Designing a nanobody against SmtB

The target, the bacterial HTH-type transcriptional repressor SmtB: MVGNRPAPSSDEKRLASMLKALGNPIRFGIVEYLARKKTCITADIVEATPLAQSTVSQHLKVLREAGLIRGEIEGPATCYCLDREGFRWLRERVDRWLSGCC

The starting nanobody: DVQLQESGGGSVQAGGSLTLSCTASGLTYTNNEMGWYRQAPGKERELIATILIGGIIIYKDSVQGRFIITRDNTGDNTKSTVTLQMNRLKPEDTAVYYCNTYDSYRREDTWGQGTRVTVSS

The two are predicted to dock like this:
């Protein structure tokens, strides 16, 4: 019974990866800020307490690897912006996934 | 509804310090993004400092190292207080400072009435 389940498609893996990345309050807050402000976050802007600073780079990496933000390395500072293509894909995919339930 | 109560502000000489306080009440979640913006005459309102959901802080680069934002949730699940300690104030910091919180569920900002800060040279 369980052994007949097909492996997740690359489409399903992408969705799961994006949902996992957003399933953290810190990363959710970063994405919400970027989506609302239409601005990028730079290292100079995201300075926080010493403890928070050590984890900020890790959260940005997780979001970038999931395709939810982009890193722009132009000039003297790296900035991170919302990945609009990634979010458009996510929105459409979630809508399709849940269209039959509600 | 969300209500914001601002306090602090006033006039100081350059190099001085001021503390602004803002208490939000009626919150659904005390972890909503909350922070401070300012608007100088003839300019657009700009972010100064905000605490995001999850606790990461964003500062405008020109105030980083001089301004310190902190948050105190007093154990009351419906209230949150943010404080902006403004040090080494410059005449360029003269503005009306607005407390802001954002409700991501309603996709709505709530703004304070504004608190005037004047820095004399």
């Amino acid at each position: 019974m369980v052994g007949n389940r097909p492996a997740p498609s690359s489409d399903e893996k992408r969705l799961a990866s994006m949902l996992k990345a957003l399933g953290n309050p810190i990363r959710f807050g970063i994405v919400e800020y970027l989506a609302r402000k239409k601005t990028c976050i730079t290292a100079d802007i995201v300075e926080a307490t010493p403890l928070a600073q050590s984890t900020v780079s890790q959260h940005l990496k997780v979001l970038r690897e999931a395709g939810l933000i982009r890193g722009e390395i132009e000039g003297p500072a790296t900035c991170y912006c919302l990945d609009r293509e990634g979010f458009r894909w996510l929105r459409e995919r979630v809508d399709r996934w849940l269209s039959g339930c509600c | 509804d969300v209500q914001l109560q601002e306090s602090g502000g006033g006039s100081v000489q350059a190099g001085g310090s001021l503390t602004l306080s803002c208490t939000a009440s009626g919150l659904t979640y005390t972890n909503n993004e909350m922070g401070w913006y300012r608007q100088a005459p003839g300019k657009e309102r700009e972010l100064i400092a905000t605490i995001l959901i999850g606790g990461i802080i964003i500062y405008k680069d020109s105030v980083q190292g001089r301004f310190i934002i902190t948050r105190d949730n007093t154990g009351d699940n419906t209230k949150s207080t943010v404080t902006l300690q403004m040090n080494r104030l410059k005449p360029e910091d003269t503005a009306v400072y607005y407390c802001n919180t954002y409700d991501s569920y309603r996709r709505e900002d709530t703004w304070g009435q504004g608190t005037r800060v004047t820095v004399s040279s």

The site combines helical target residues, including I26, F28, I30, E32, Y33, R36, K37 and V56, with a strand from I45 to E47 and neighboring loops. The nanobody meets it mainly through its CDR2 and CDR3 loops. Numbering is sequential along each chain, not by an antibody scheme. All structures and outcomes here are predicted, not measured. Each variant changes the nanobody and is compared with the template, the best design so far.

What happens with E33Q in CDR1, I58G in CDR2 and D109G in CDR3? The variant ranks far worse, and no reliable complex emerges. E33 and D109 formed salt bridges with the target's R36, while I58 rested against its Y33 and I45. Charge pairing and hydrophobic contact disappear together, so neither can be singled out.

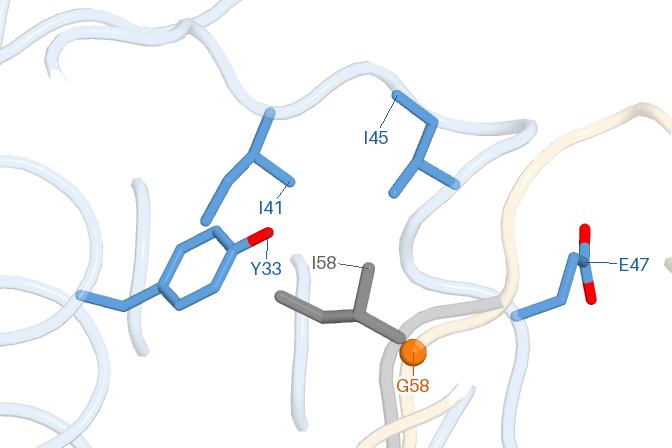
I58G laid onto the template's pose near the target's Y33, I41, I45 and E47, with the old side chain gray, the new one orange and target residues blue. These views use one predicted model apiece and draw its polar contacts as dashes; the text goes by what most predictions agree on, which may be fewer bonds.

How does I58G fare alongside L52D in CDR2 and S104G in CDR3? Predicted affinity decreases sharply, and the binder's placement is again uncertain. L52 lay against the target's Y33, and S104 hydrogen-bonded to its E32. Putting a charge on a hydrophobic surface while stripping away side chains is plausibly costly.

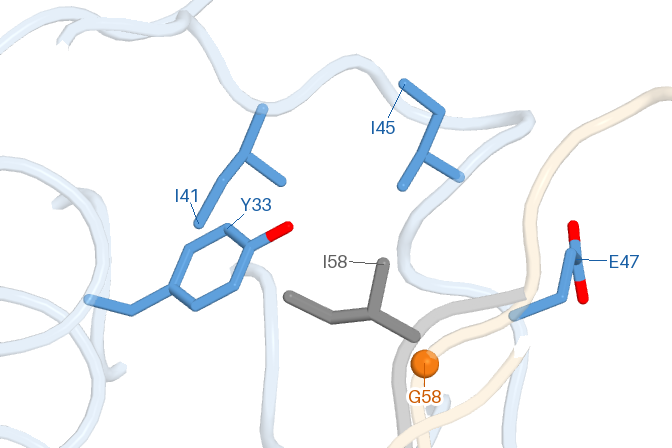
I58G overlaid on the template's pose beside the target's Y33, I41, I45 and E47.

What about G54L in CDR2 with S104T? The variant underperforms badly in silico, with no dependable pose. G54 only grazed the target's I26. The loop may need glycine's flexibility, or threonine may disturb the hydrogen bond to the target's E32.

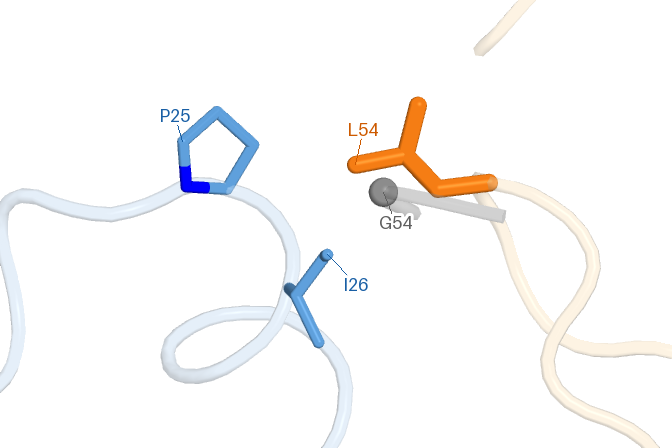
G54L near the target's P25 and I26.

Does I56L, a swap of isomers in CDR2, make a difference? It is predicted to improve binding. Leucine keeps isoleucine's contacts with the target's I26, I30 and V56 and also reaches its E47. Branching farther from the backbone seems to fit this mostly hydrophobic pocket better. This variant becomes the template.

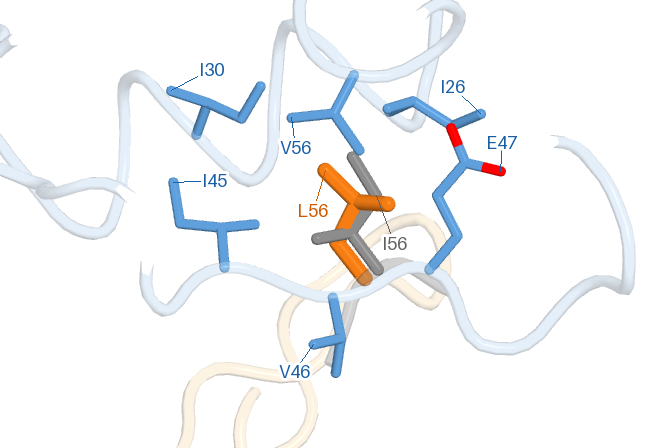
I56L among the target's I26, I30, E47 and V56.

What do T50L and L56F, both in CDR2, bring? The modelled interface deteriorates. L50 presses on the target's Y33, which threonine only brushed, and F56 trades the target's E47 for its I45. The binder's Q64 gains contact with the target's V46, but D109 loses its salt bridge. The extra bulk may shift the binder unfavorably.

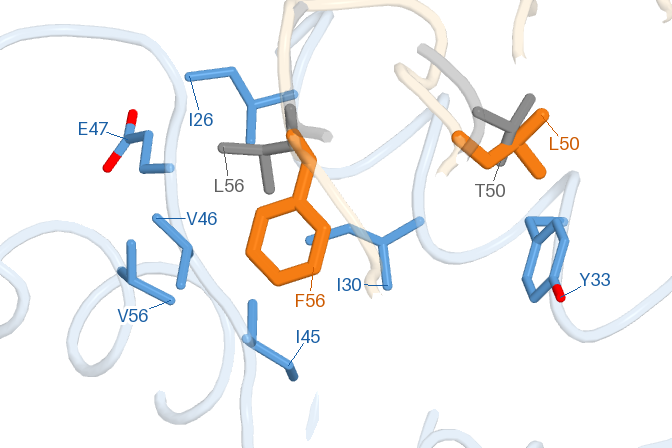
L56F and T50L with the target's I26, I30, Y33, I45 and V56.

What follows from I53T and Y59M in CDR2 plus D103S in CDR3? The ranking holds about level. Position 53 exchanges packing on the target's F28 for a hydrogen bond to its E32. Position 59 exchanges packing on the target's V46 for a backbone hydrogen bond with its D44. Position 103 makes no lasting contact either way.

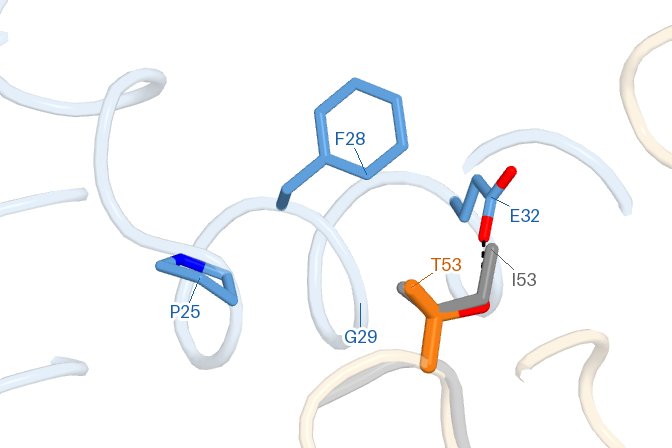
I53T beside the target's P25, F28, G29 and E32.

And I53T alone? Predicted affinity is essentially unchanged. Threonine's hydroxyl again bonds to the target's E32, apparently offsetting the lost contact with its F28. The template keeps isoleucine.

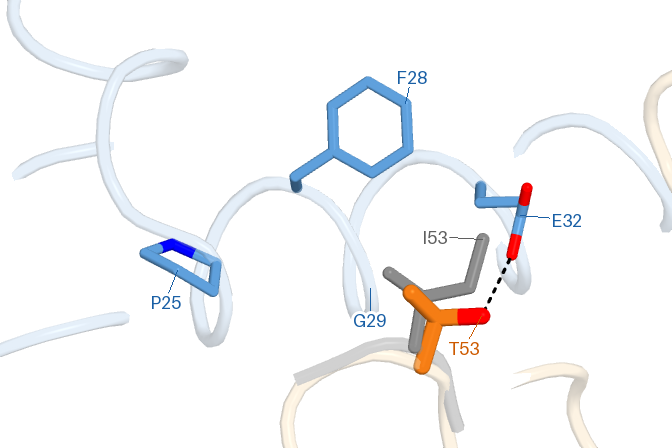
I53T with the target's F28, G29 and E32.

What if Y59M is paired with I58L? This variant outperforms the template in silico. I58 touched only the target's Y33, whereas L58 also reaches its I41 and I45. M59 replaces packing on the target's V46 with a backbone hydrogen bond to it, and leans on its A48.

Elsewhere, the binder's I57 gains a backbone bond to the target's A48, and framework L47 meets its I45. E33 switches from the target's R36 to its K37, while D109 loses its salt bridge and the binder's Y37 its hydrogen bond. Closer pairing with the target's strand probably outweighs these losses. Both changes enter the template, their separate shares unknown.

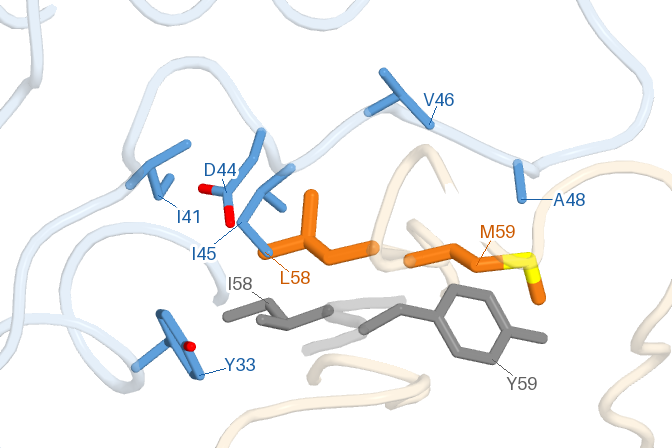
I58L and Y59M along the target's Y33, I41, I45, V46 and A48.

How do N100W and T101E in CDR3 perform? They are predicted to impair binding severely. N100 hydrogen-bonded to the target's K37, while tryptophan lies against its R36 instead. Position 101 has no stable partner before or after. E33 returns to the target's R36, and the binder's L47 and L58 lose contact with the target's I45 and I41, respectively, suggesting that the disturbance spreads.

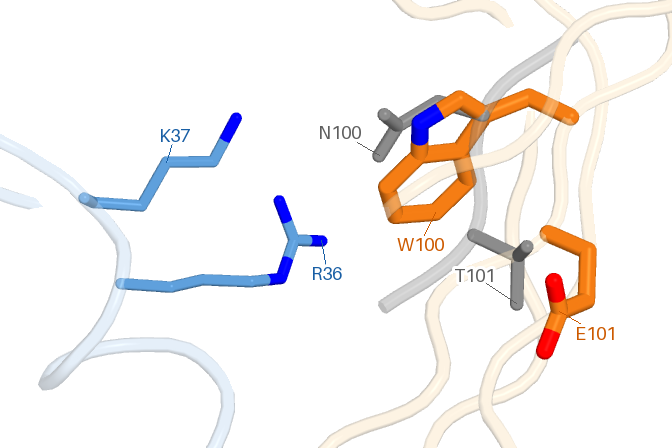
N100W and T101E near the target's R36 and K37.

What is the effect of E33Y with L56H? The variant ranks far worse and yields no trustworthy pose. Tyrosine cannot keep the salt bridge to the target's K37, and histidine brings polar atoms to leucine's hydrophobic pocket, which is plausibly the greater problem.

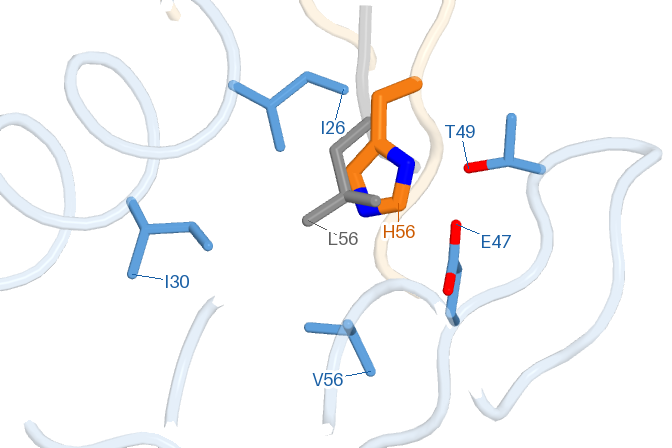
L56H laid onto the template's pose among the target's I26, I30, E47 and V56.

What does I53T do together with R107G and E108D in CDR3? Predicted affinity increases. I53 lay against the target's F28, G29 and E32, and T53 keeps the F28 contact while hydrogen-bonding to E32. R107 held a positive charge near the target's R36, which glycine removes. Position 108 makes no steady contact in either form. Since I53T alone was neutral earlier, relief of repulsion is a reasonable but unproven explanation. All three changes join the template.

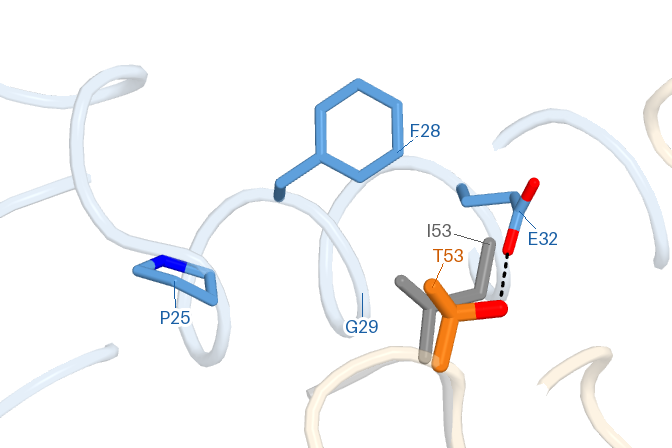
I53T close to the target's P25, F28, G29 and E32.

Where does I57R in CDR2, combined with D103S, lead? The variant underperforms in silico. Arginine keeps the backbone bond and packing with the target's A48 but loses isoleucine's packing and hydrogen bond with its T49. Position 103 stays free of steady contacts, and E33 loses its salt bridge. Which loss matters is unclear.

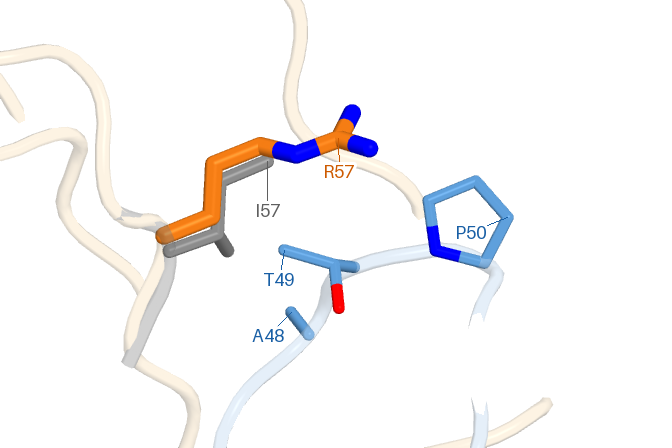
I57R next to the target's A48, T49 and P50.

What does E33P do by itself? The variant ranks about the same. Proline gives up the salt bridge to the target's K37 and settles against its E32, so that bridge appears dispensable.

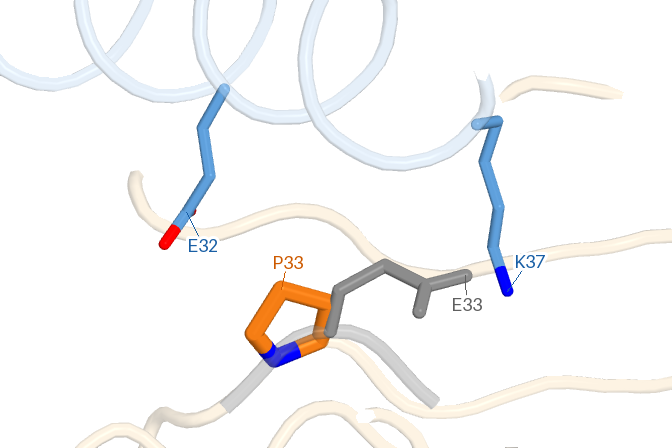
E33P near the target's E32 and K37.

How does the design respond to L56N, I57N and Y102E? It underperforms heavily in silico, and the complex cannot be modelled with confidence. Small polar groups replace the hydrophobic side chains at 56 and 57. In CDR3, Y102 rested on the target's E32 and R36 and hydrogen-bonded to the latter, and glutamate there might be repelled by E32. Any of these could contribute.

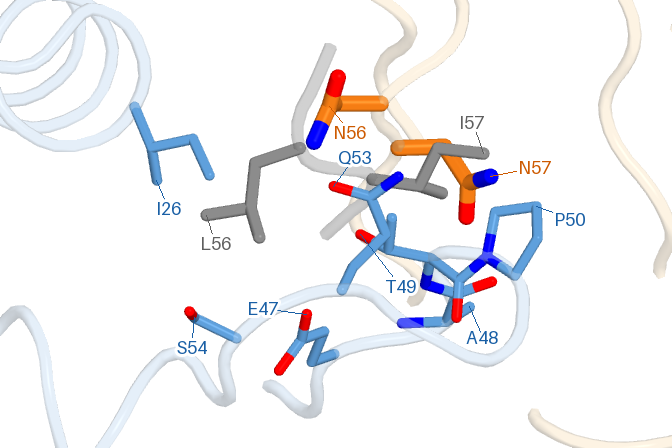
L56N and I57N overlaid on the template's pose near the target's I26, E47, A48 and T49.

What comes of G54P, L56I and S104A? The modelled interface deteriorates greatly. P54 loses glycine's light touch on the target's P25 and I26, I56 retains only its I26, and position 104 goes from grazing its E32 to grazing its R36. Although the binder's E33 and Y37 now meet the target's Y33, T53 loses its contacts, L58 leaves that tyrosine, and framework D61 sits near the target's like-charged D44. Isoleucine made fuller contact in the starting design, so proline may be distorting CDR2.

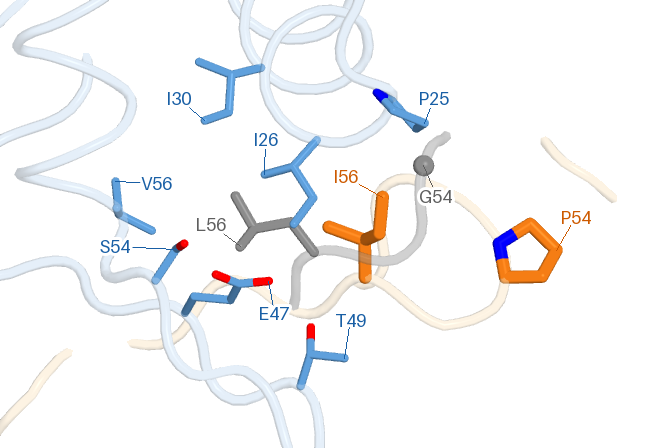
L56I and G54P with the target's P25, I26, I30, E47 and V56.

What about E33P and I57R together? Predicted affinity stays about level. P33 trades the salt bridge for a faint touch on the target's E32, and R57 keeps only the backbone bond to its A48. L58 leaves the target's I41, and Y102 loses its hydrogen bond. The contacts do not explain why I57R is tolerated in this pairing.

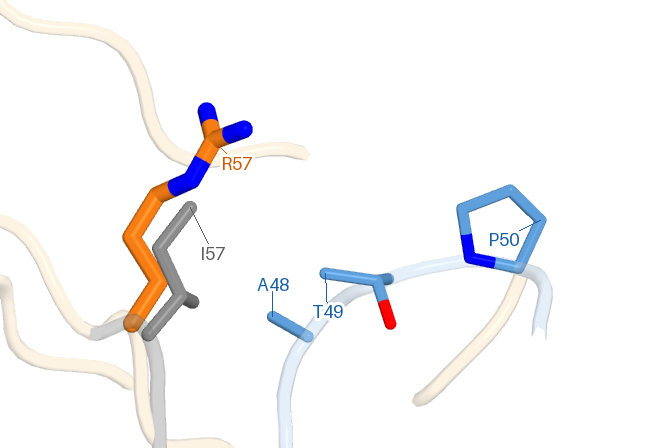
I57R alongside the target's A48, T49 and P50.

Does D103S matter alone? The ranking hardly moves. Neither residue holds a contact with the target, and the neighboring Y102 slips off the target's E32 at no evident cost.

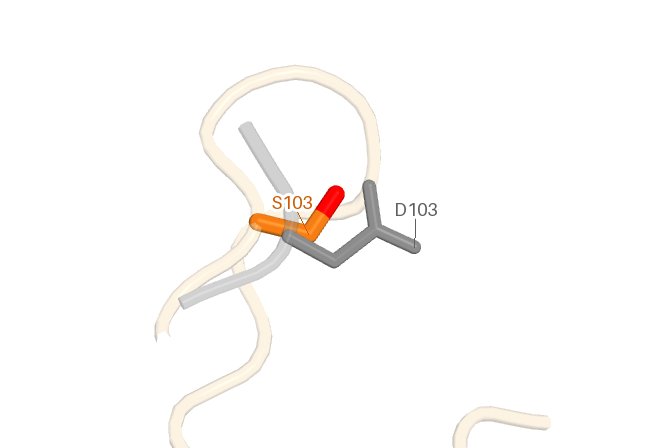
D103S, with no target residue close enough to draw.

What does R106T in CDR3 do? The modelled interface is about as good as before. Neither side chain engages the target steadily, so this charge seems unimportant, and the template stands.

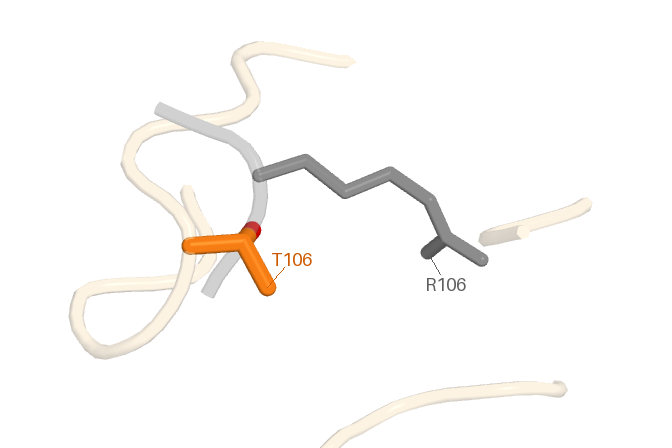
R106T, with no target residue within drawing range.

The best design carries I53T, I56L, I58L, Y59M, R107G and E108D. It ranks far better than the start, and its interface is predicted with confidence.

Its sequence: DVQLQESGGGSVQAGGSLTLSCTASGLTYTNNEMGWYRQAPGKERELIATILTGGLILMKDSVQGRFIITRDNTGDNTKSTVTLQMNRLKPEDTAVYYCNTYDSYRGDDTWGQGTRVTVSS

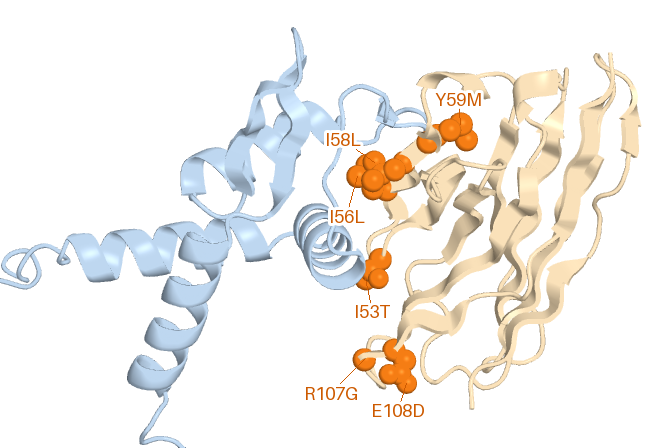
The whole final complex, with the target pale blue, the binder pale orange and side chains that differ from the start as orange spheres.

The predictions favor a binder anchored by a hydrophobic CDR2. Leucine suits position 56, against the target's I26, I30 and V56, while L52 and L58 flank its Y33. The backbones of I57, M59 and framework D61 bond with the target's A48, V46 and D44, and framework K60 forms a salt bridge with that aspartate. Position 53 accepts isoleucine or threonine.

In CDR3, the favored design offers aromatic Y102 to the target's E32 and R36, and polar N100 and acidic D109 to its K37, with the positive charge at 107 gone. Positions 33, 103 and 106 show some tolerance. The predictions argue against polar or aromatic residues at 56, replacing G54, glycine at 58 and bulk at 100, though each was tried only alongside other changes.